The target is Rpo4, a subunit of DNA-directed RNA polymerase. The site considered here is a patch of helices and loops, and the binder is an antibody Fv with a heavy chain (HC) and a light chain (LC). All structures and binding effects here are inferred by computation, not observed.

Target: MVTSSEQSGKIISLVEAKNILKKISKERKELLYEQKIALEHAEAFAKLSAKQTKGLIAELMKLDHVEEIHAYKITDILPKNEDDVKAIFAKERYTPNDKEVKNILEIVNKYSLE

Starting design: VH: EVQLVQSGAEVKKPGASVKVSCKASGYTYTSIYLYWVRQAPGQGLEWIGEIFGDNDYTNFNEKFKSRATLTVDTSTSTAYLELSSLRSEDTAVYYCARIKKTSYWGQGTLVTVSS VL: DIQMTQSPSSLSASVGDRVTITCKASQNIGILLAWFQQKPGKAPKGLIYSITSLQSGVPSRFSGSGSGTDFTLTISSLQPEDFATYYCQQYGYGRSTFGQGTKVEIK

Computed backbone of the complex, before any changes:
């Protein structure tokens, strides 16, 4: 819900959702209950700045097996190990091999260690 | 299938600006993630920068950072390179390209900078 | 900046020859490496992406290999239409760079 508020079905990250909800909160005295819960979730799980989020998505999209939905999911989760990466693709027809999984982690680690 | 069609050749004087357009087509694969590359006469390929239009991410070759601007108009699926303060050494063919799986290159735009 | 150095800068070969072009990166670049073919007056044409993946419509005589810093484009049996200039490109990690090119000429 938080990821598709006022943008015409455009995918957004948890960081973007967090920033939108914080802006709404500053413009209104209070959020709706559901909006409050969504903000608390985004704050708990959004680890990167908006600039870092944009850069990570762009770099992940350069990998040939990573589509936009995957790049956003990877960026929101920030997988720490190969099993976490594999879980993101668990319901996909394509299953990344060990090399592809390692390539994803190399990119993610560049951003999560900085 | 993605096709990239660029604007026509330009002749400019030193100190002017040029704006090159790159229109993408292909409904299923319309993602505005583009590289800009140039090639001076008799020379190799030189990366200028890149743009991911979905989130306004840009990145530039340091050589061009102060003079180059990359933009995207998502309503028309058109990307733009603007290069200011032109010099004679900016004479080159300018390409837009999408490089993921199958690469697609625009046909090139010759920019000639002469007095 | 990541420097991409191609070898050789030019070569002469005959139809049927096996041609090998190398590209060396100044640091480890992962898998985001591509190879392009360019003929005079034409835009570059993609051959290989992700080191080894052949683009659709590219003949199987073209292959890519390598890892880390050392990469190779091989043409197993050179054909008349393969006389061109070849470029490698790294296209990840914040900026892209091209090798200086390798011209393949008729012997």
């Amino acid at each position: 819900m938080v990821t598709s508020s006022e943008q015409s079905g455009k995918i957004i990250s948890l960081v973007e959702a967090k920033n939108i909800l914080k802006k709404i909160s500053k413009e209104r005295k209070e959020l709706l209950y559901e909006q409050k819960i969504a903000l608390e979730h985004a704050e708990a799980f959004a680890k990167l700045s908006a600039k870092q989020t944009k850069g990570l998505i762009a770099e992940l999209m350069k990998l040939d097996h990573v589509e936009e939905i995957h790049a956003y999911k990877i960026t929101d989760i920030l997988p720490k190990n190969e099993d976490d990466v594999k879980a993101i693709f668990a319901k996909e027809r394509y299953t990344p091999n060990d090399k592809e999984v390692k390539n994803i982690l190399e990119i993610v680690n560049k951003y999560s260690l900085e | 299938e993605v096709q990239l069609v660029q604007s026509g050749a330009e002749v400019k004087k030193p100190g002017a600006s040029v704006k090159v357009s790159c229109k993408a087509s292909g409904y299923t694969y319309t993602s505005i993630y583009l590289y800009w590359v140039r090639q001076a006469p008799g020379q190799g390929l030189e990366w200028i920068g890149e743009i991911f239009g979905d989130n306004d991410y840009t990145n530039f070759n340091e050589k061009f950072k102060s003079r180059a601007t990359l933009t995207v108009d998502t309503s028309t699926s058109t990307a733009y390179l603007e290069l200011s303060s032109l010099r004679s050494e900016d004479t080159a063919v300018y390409y837009c390209a999408r490089i993921k799986k199958t690469s697609y290159w625009g046909q090139g735009t010759l920019v000639t900078v002469s007095s | 900046d990541i420097q991409m150095t191609q070898s050789p800068s030019s070569l002469s070969a005959s139809v049927g020859d096996r041609v090998t072009i190398t590209c060396k990166a100044s640091q480890n670049i992962g898998i985001l490496l591509a190879w392009f073919q360019q003929k005079p007056g034409k835009a570059p044409k993609g051959l290989i992406y992700s080191i080894t993946s052949l683009q659709s419509g590219v003949p199987s005589r073209f292959s890519g290999s390598g890892s880390g810093t050392d990469f190779t484009l091989t043409i197993s049996s050179l054909q008349p239409e393969d006389f061109a200039t070849y470029y490698c490109q790294q296209y990840g990690y914040g900026r892209s760079t091209f090798g200086q090119g390798t011209k393949v000429e008729i012997k």

Numbering is sequential along each chain, not by an antibody scheme. Binder residues carry HC or LC; all others belong to the target.

## Design 1

Are LC L32I and LC Y49R together gain-of-affinity substitutions?

Prediction: Yes, modelled affinity improves, and both carry forward. In the framework, LC Tyr49 only rests against Asp64, whereas arginine adds a salt bridge to it and a hydrogen bond to the Lys62 backbone. In CDR-L1, LC Ile32 keeps leucine's contact with Leu63 but loses Lys62. Charge pairing plausibly helps, though neither substitution is tested alone.

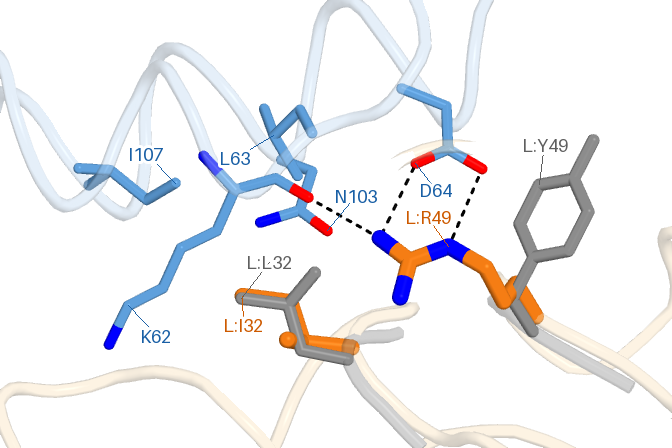
LC L32I and Y49R near Lys62, Leu63 and Asp64, with old side chains gray, new ones orange and target residues blue. Here and below, any dashes link polar atoms that lie close in one sampled model; the discussion ignores those that don't recur across predictions.

## Design 2

Do HC Y33K and LC Y91F strengthen the binder's hold?

Prediction: No, computed binding gets weaker. In CDR-H1, HC Tyr33 lies against Ala58 and Lys62 and hydrogen-bonds to the latter; lysine touches Met61 instead. In CDR-L3, LC Phe91 retains a backbone bond to Lys62 and adds packing. A positive charge so near Lys62 may be unwelcome.

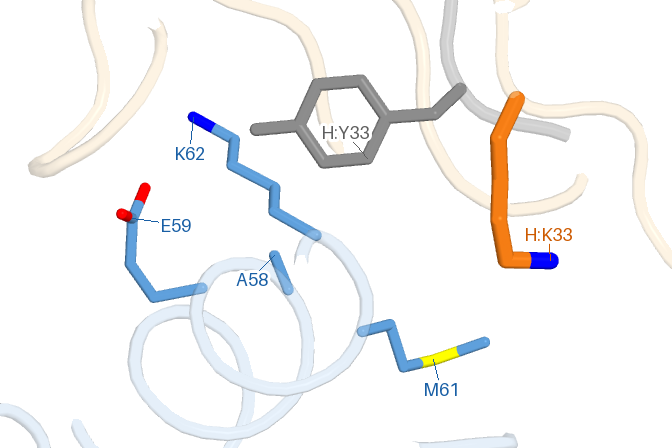
HC Y33K near Ala58, Met61 and Lys62.

## Design 3

Evaluate HC K100R with LC R49Y: better binder, worse or equivalent?

Prediction: Worse binder in the model. In CDR-H3, HC Arg100 keeps lysine's bonds to the Met61, Leu63 and Val66 backbone, adds one at Asp64 and pairs with Glu67. However, LC Tyr49 gives up the Asp64 salt bridge and Lys62 bond. Either substitution could be responsible.

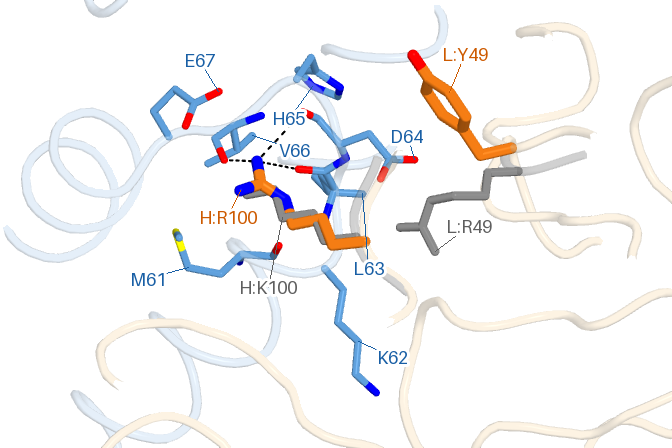
HC K100R and LC R49Y beside target Met61 through Glu67.

## Design 4

Where does LC N28S with LC S50N stand relative to the best design so far?

Prediction: About level in computed binding, so neither is kept. LC Ser28 in CDR-L1 drops a faint contact with Glu106, while LC Asn50 in CDR-L2 turns one with Asp64 into a hydrogen bond. That bond may merely replace one to water.

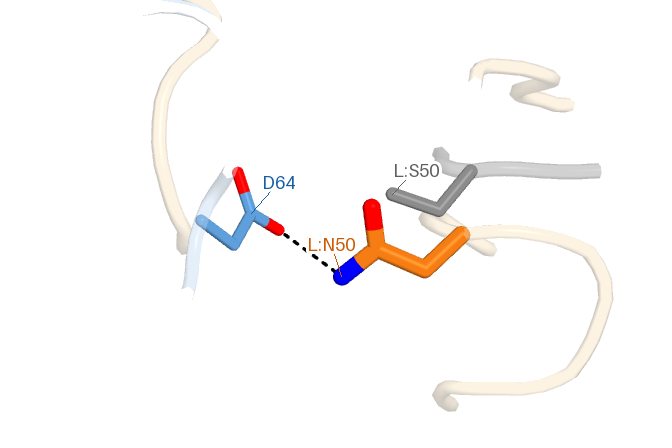
LC S50N beside Asp64.

## Design 5

In the model, do LC I31K and LC R49H tighten or loosen the complex?

Prediction: They loosen the modelled complex greatly. No reliable pose emerges, so the new contacts are unknown. LC Ile31 in CDR-L1 previously sits against Asn103, and lysine may suit that spot poorly. Mostly neutral histidine is also unlikely to preserve arginine's salt bridge to Asp64.

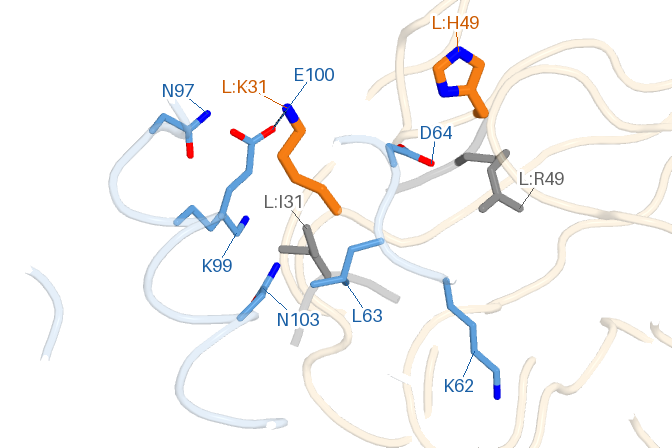
LC I31K and R49H with Asp64, Lys99 and Asn103.

## Design 6

Pick the word for binding with HC Y33K and HC Y57K: stronger or weaker?

Prediction: Far weaker in the model, which cannot place the binder confidently. HC Tyr33 covers Ala58 and Lys62, and HC Tyr57 in CDR-H2 covers Lys54, Gly55 and Ala58. Replacing both rings with positive charges near target lysines probably trades packing for repulsion.

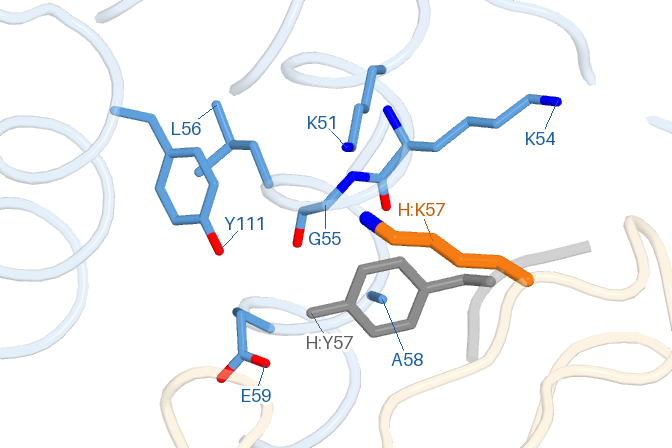
HC Y57K, laid onto the earlier design's pose, near Lys54, Gly55 and Ala58.

## Design 7

Do HC Y33A and HC D56N bring a gain of affinity?

Prediction: No, expected affinity is about unchanged, and neither is kept. HC Ala33 loses tyrosine's contacts with Ala58 and Lys62, and HC Asn56 in CDR-H2 loses a glancing touch on Lys54. The ring seems dispensable here, suggesting that its loss alone does not explain the HC Y33K results.

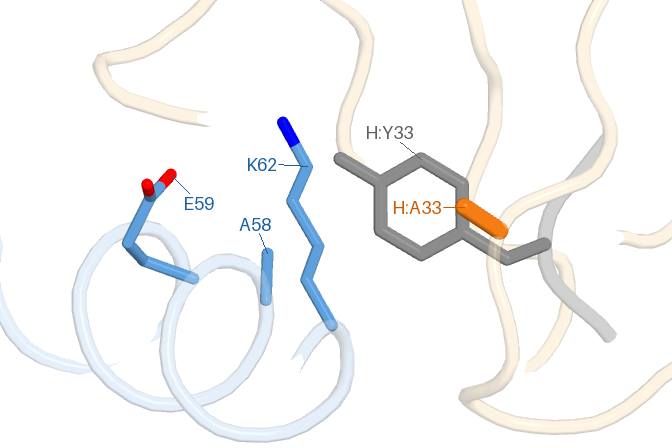
HC Y33A near Ala58, Glu59 and Lys62.

## Design 8

Do LC S50G and LC G94K strengthen the hold on the target?

Prediction: Yes, modelled binding strengthens, and both carry forward. LC Gly50 loses serine's slight contact with Asp64, and LC Lys94 in CDR-L3 keeps glycine's backbone bond to Glu59. Elsewhere, HC Tyr57 and HC Asn59 gain contacts with Glu59 and HC Tyr33 bonds to the Ala58 backbone, while LC Tyr91 and LC Tyr93 lose backbone bonds. The benefit may come from this resettling.

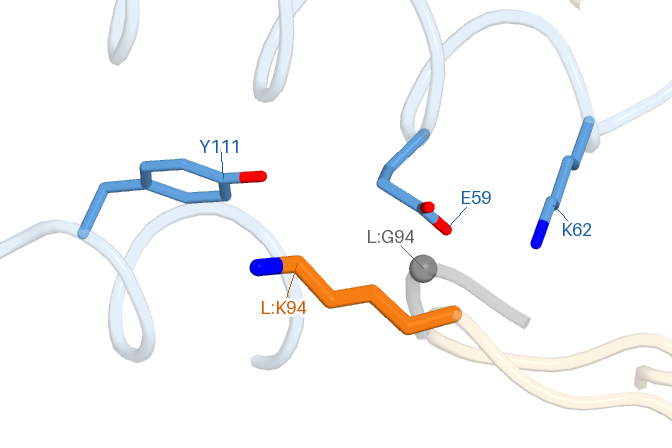
LC G94K near Glu59, Lys62 and Tyr111.

## Design 9

Evaluate LC G30S with LC I32L: better, worse or equivalent?

Prediction: Equivalent in computed binding, so neither is kept. In CDR-L1, LC Ser30 brushes Glu106 as well as Asn103, and LC Leu32 settles against Asn103, which isoleucine only grazes. These small adjustments appear to matter little.

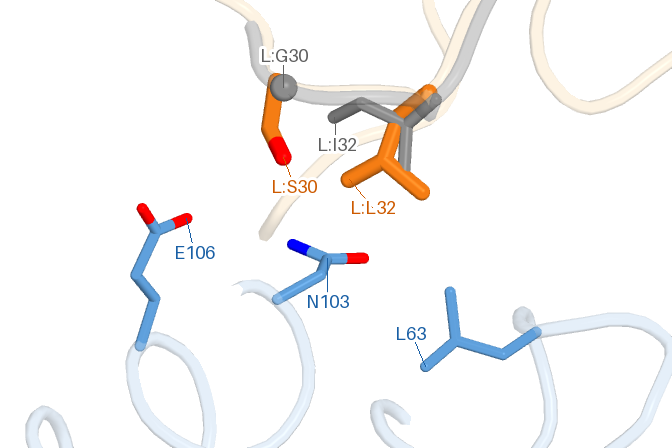
LC I32L and G30S near Leu63, Asn103 and Glu106.

## Design 10

Where does HC F52Y with LC I31Q stand against the best design so far?

Prediction: Far behind in modelled binding. HC Tyr52 in CDR-H2 keeps the packing against Ala58 and Met61, adds Ile57 and bonds to Glu68, but HC Ser31 loses Glu68 and HC Tyr57 loses Glu59. LC Gln31 hardly reaches Lys99, where isoleucine packs against Lys99, Glu100 and Asn103. Lost nonpolar packing and displaced bonds could both contribute.

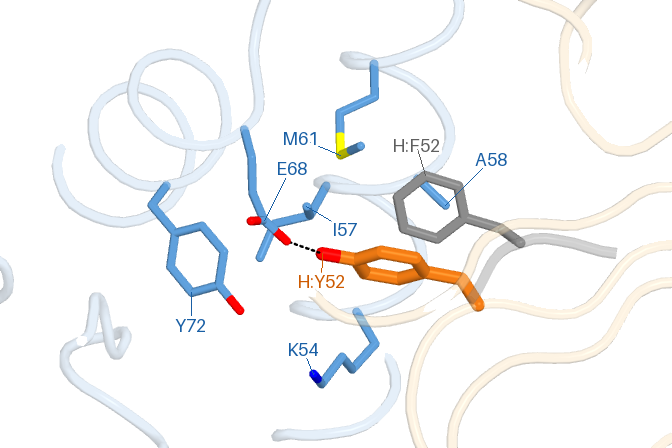
HC F52Y near Ile57, Ala58, Met61 and Glu68.

## Design 11

Do HC N59S and LC Y91N tighten or loosen the modelled complex?

Prediction: They loosen it greatly in the model. In CDR-H2, the shorter HC Ser59 loses asparagine's hydrogen bond to Glu59. LC Asn91 contacts Lys62 more than tyrosine does, so the contacts hardly explain so large a drop.

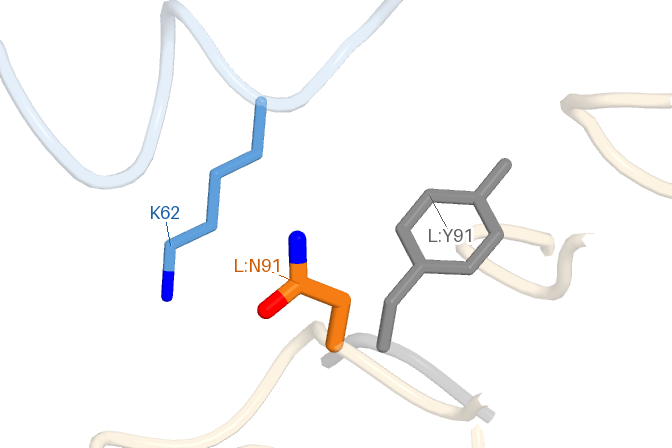
LC Y91N beside Lys62.

## Design 12

Pick the word for binding with HC Y57N and LC G92L: stronger or weaker?

Prediction: Weaker, as computed. HC Asn57 loses the ring's packing across Gly55, Ala58 and Glu59, along with its Glu59 hydrogen bond. LC Leu92 in CDR-L3 loses glycine's backbone bond to Lys62, perhaps through crowding. A new salt bridge from HC Asp54 to target Lys54 apparently cannot compensate.

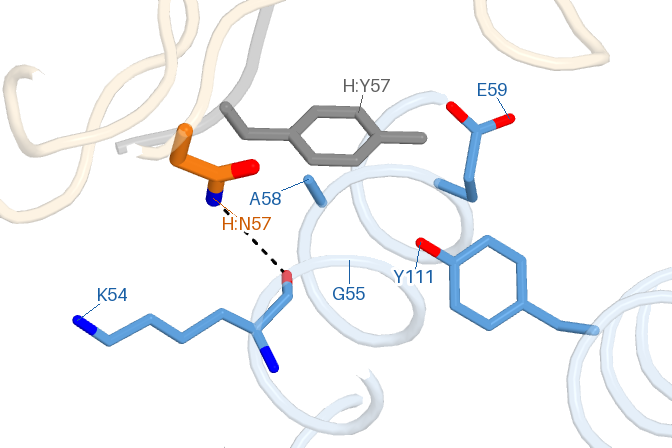
HC Y57N near Gly55, Ala58 and Glu59.

## Design 13

Are HC K100R and LC K94V together gain-of-affinity substitutions?

Prediction: No, they reduce expected affinity. HC Arg100 again adds bonds to the target backbone and a Glu67 salt bridge. LC Val94 loses the backbone bond to Glu59, and HC Tyr57 also lets go of that residue. Branched valine may restrict the loop, though the arginine could share the blame.

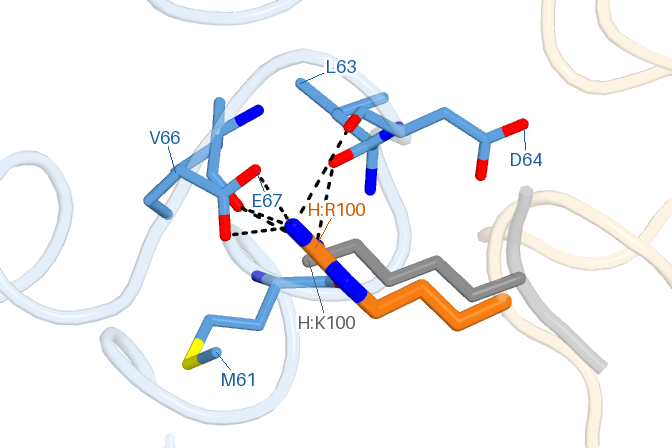
HC K100R near Met61, Asp64 and Glu67.

## Design 14

Do HC I99M and LC G50S strengthen the binder's hold?

Prediction: Yes, computed binding strengthens, and both carry forward. HC position 99 in CDR-H3 has no lasting target contact with either side chain, and the restored LC Ser50 only skims Asp64. LC Ile31 gains packing against Leu63 and a backbone bond to Asn103, so the effect may be indirect.

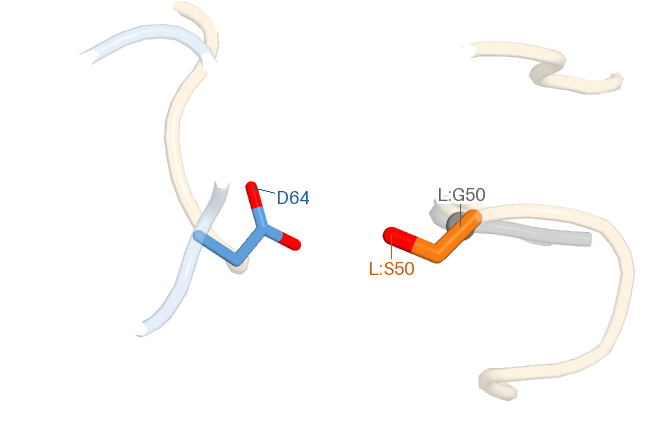
LC G50S beside Asp64.

## Design 15

Evaluate LC G30A with LC G92K: better, worse or equivalent?

Prediction: Worse binder in the model. LC Ala30, like glycine, makes only faint contact. LC Lys92 gains a salt bridge with Glu106 but loses the backbone bond to Lys62, and LC Ile31 loses its newly gained contacts. As with leucine, a side chain at LC position 92 may disturb the fit.

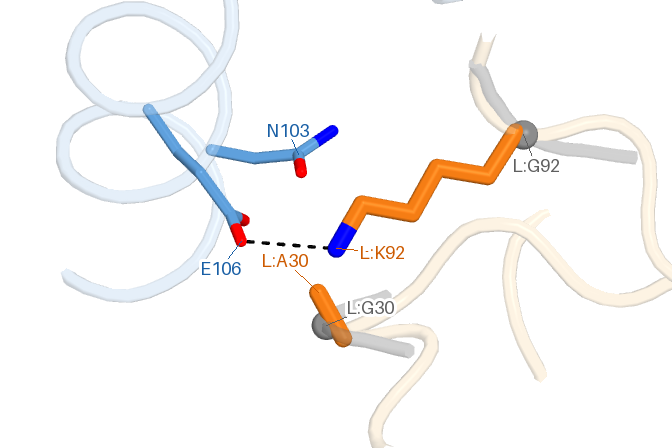
LC G92K and G30A near Asn103 and Glu106.

## What the target wants

The overall best is design 14, which differs from the start by HC I99M and LC L32I, Y49R and G94K. It is predicted to bind far better than the start, with moderate confidence in its interface.

Final design: VH: EVQLVQSGAEVKKPGASVKVSCKASGYTYTSIYLYWVRQAPGQGLEWIGEIFGDNDYTNFNEKFKSRATLTVDTSTSTAYLELSSLRSEDTAVYYCARMKKTSYWGQGTLVTVSS VL: DIQMTQSPSSLSASVGDRVTITCKASQNIGIILAWFQQKPGKAPKGLIRSITSLQSGVPSRFSGSGSGTDFTLTISSLQPEDFATYYCQQYGYKRSTFGQGTKVEIK

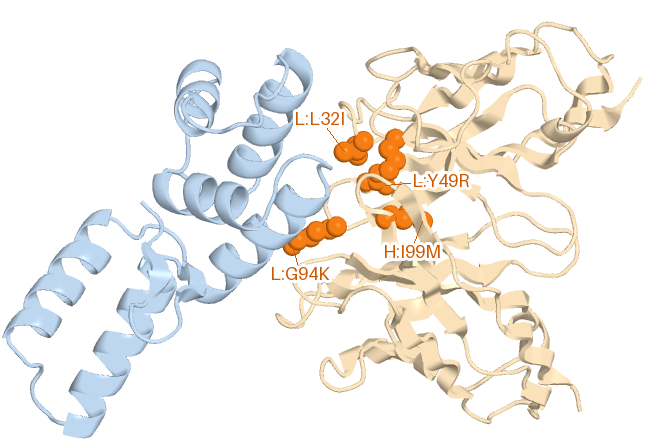
The final complex, with the target pale blue, the binder pale orange and side chains that differ from the start as orange spheres.

The predictions favor aromatic rings at HC 52 and 57 against the helix around Ala58, with HC Tyr57 and HC Asn59 donating hydrogen bonds to Glu59. They favor complementary charges: LC Arg49 at Asp64, HC Lys100 and HC Lys101 along the same acidic loop, and HC Glu50 opposite Lys62. Nonpolar LC Ile31 near Leu63 and Asn103 completes the fit, together with backbone bonds from LC Gly92 to Lys62 and LC Lys94 to Glu59.

Because substitutions come in pairs, individual verdicts are tentative. Still, the predictions argue against lysine at HC 33 or 57, arginine at HC 100, polar residues at LC 31 and bulk at LC 92. They also discourage adding a salt bridge at the expense of existing packing and backbone bonds.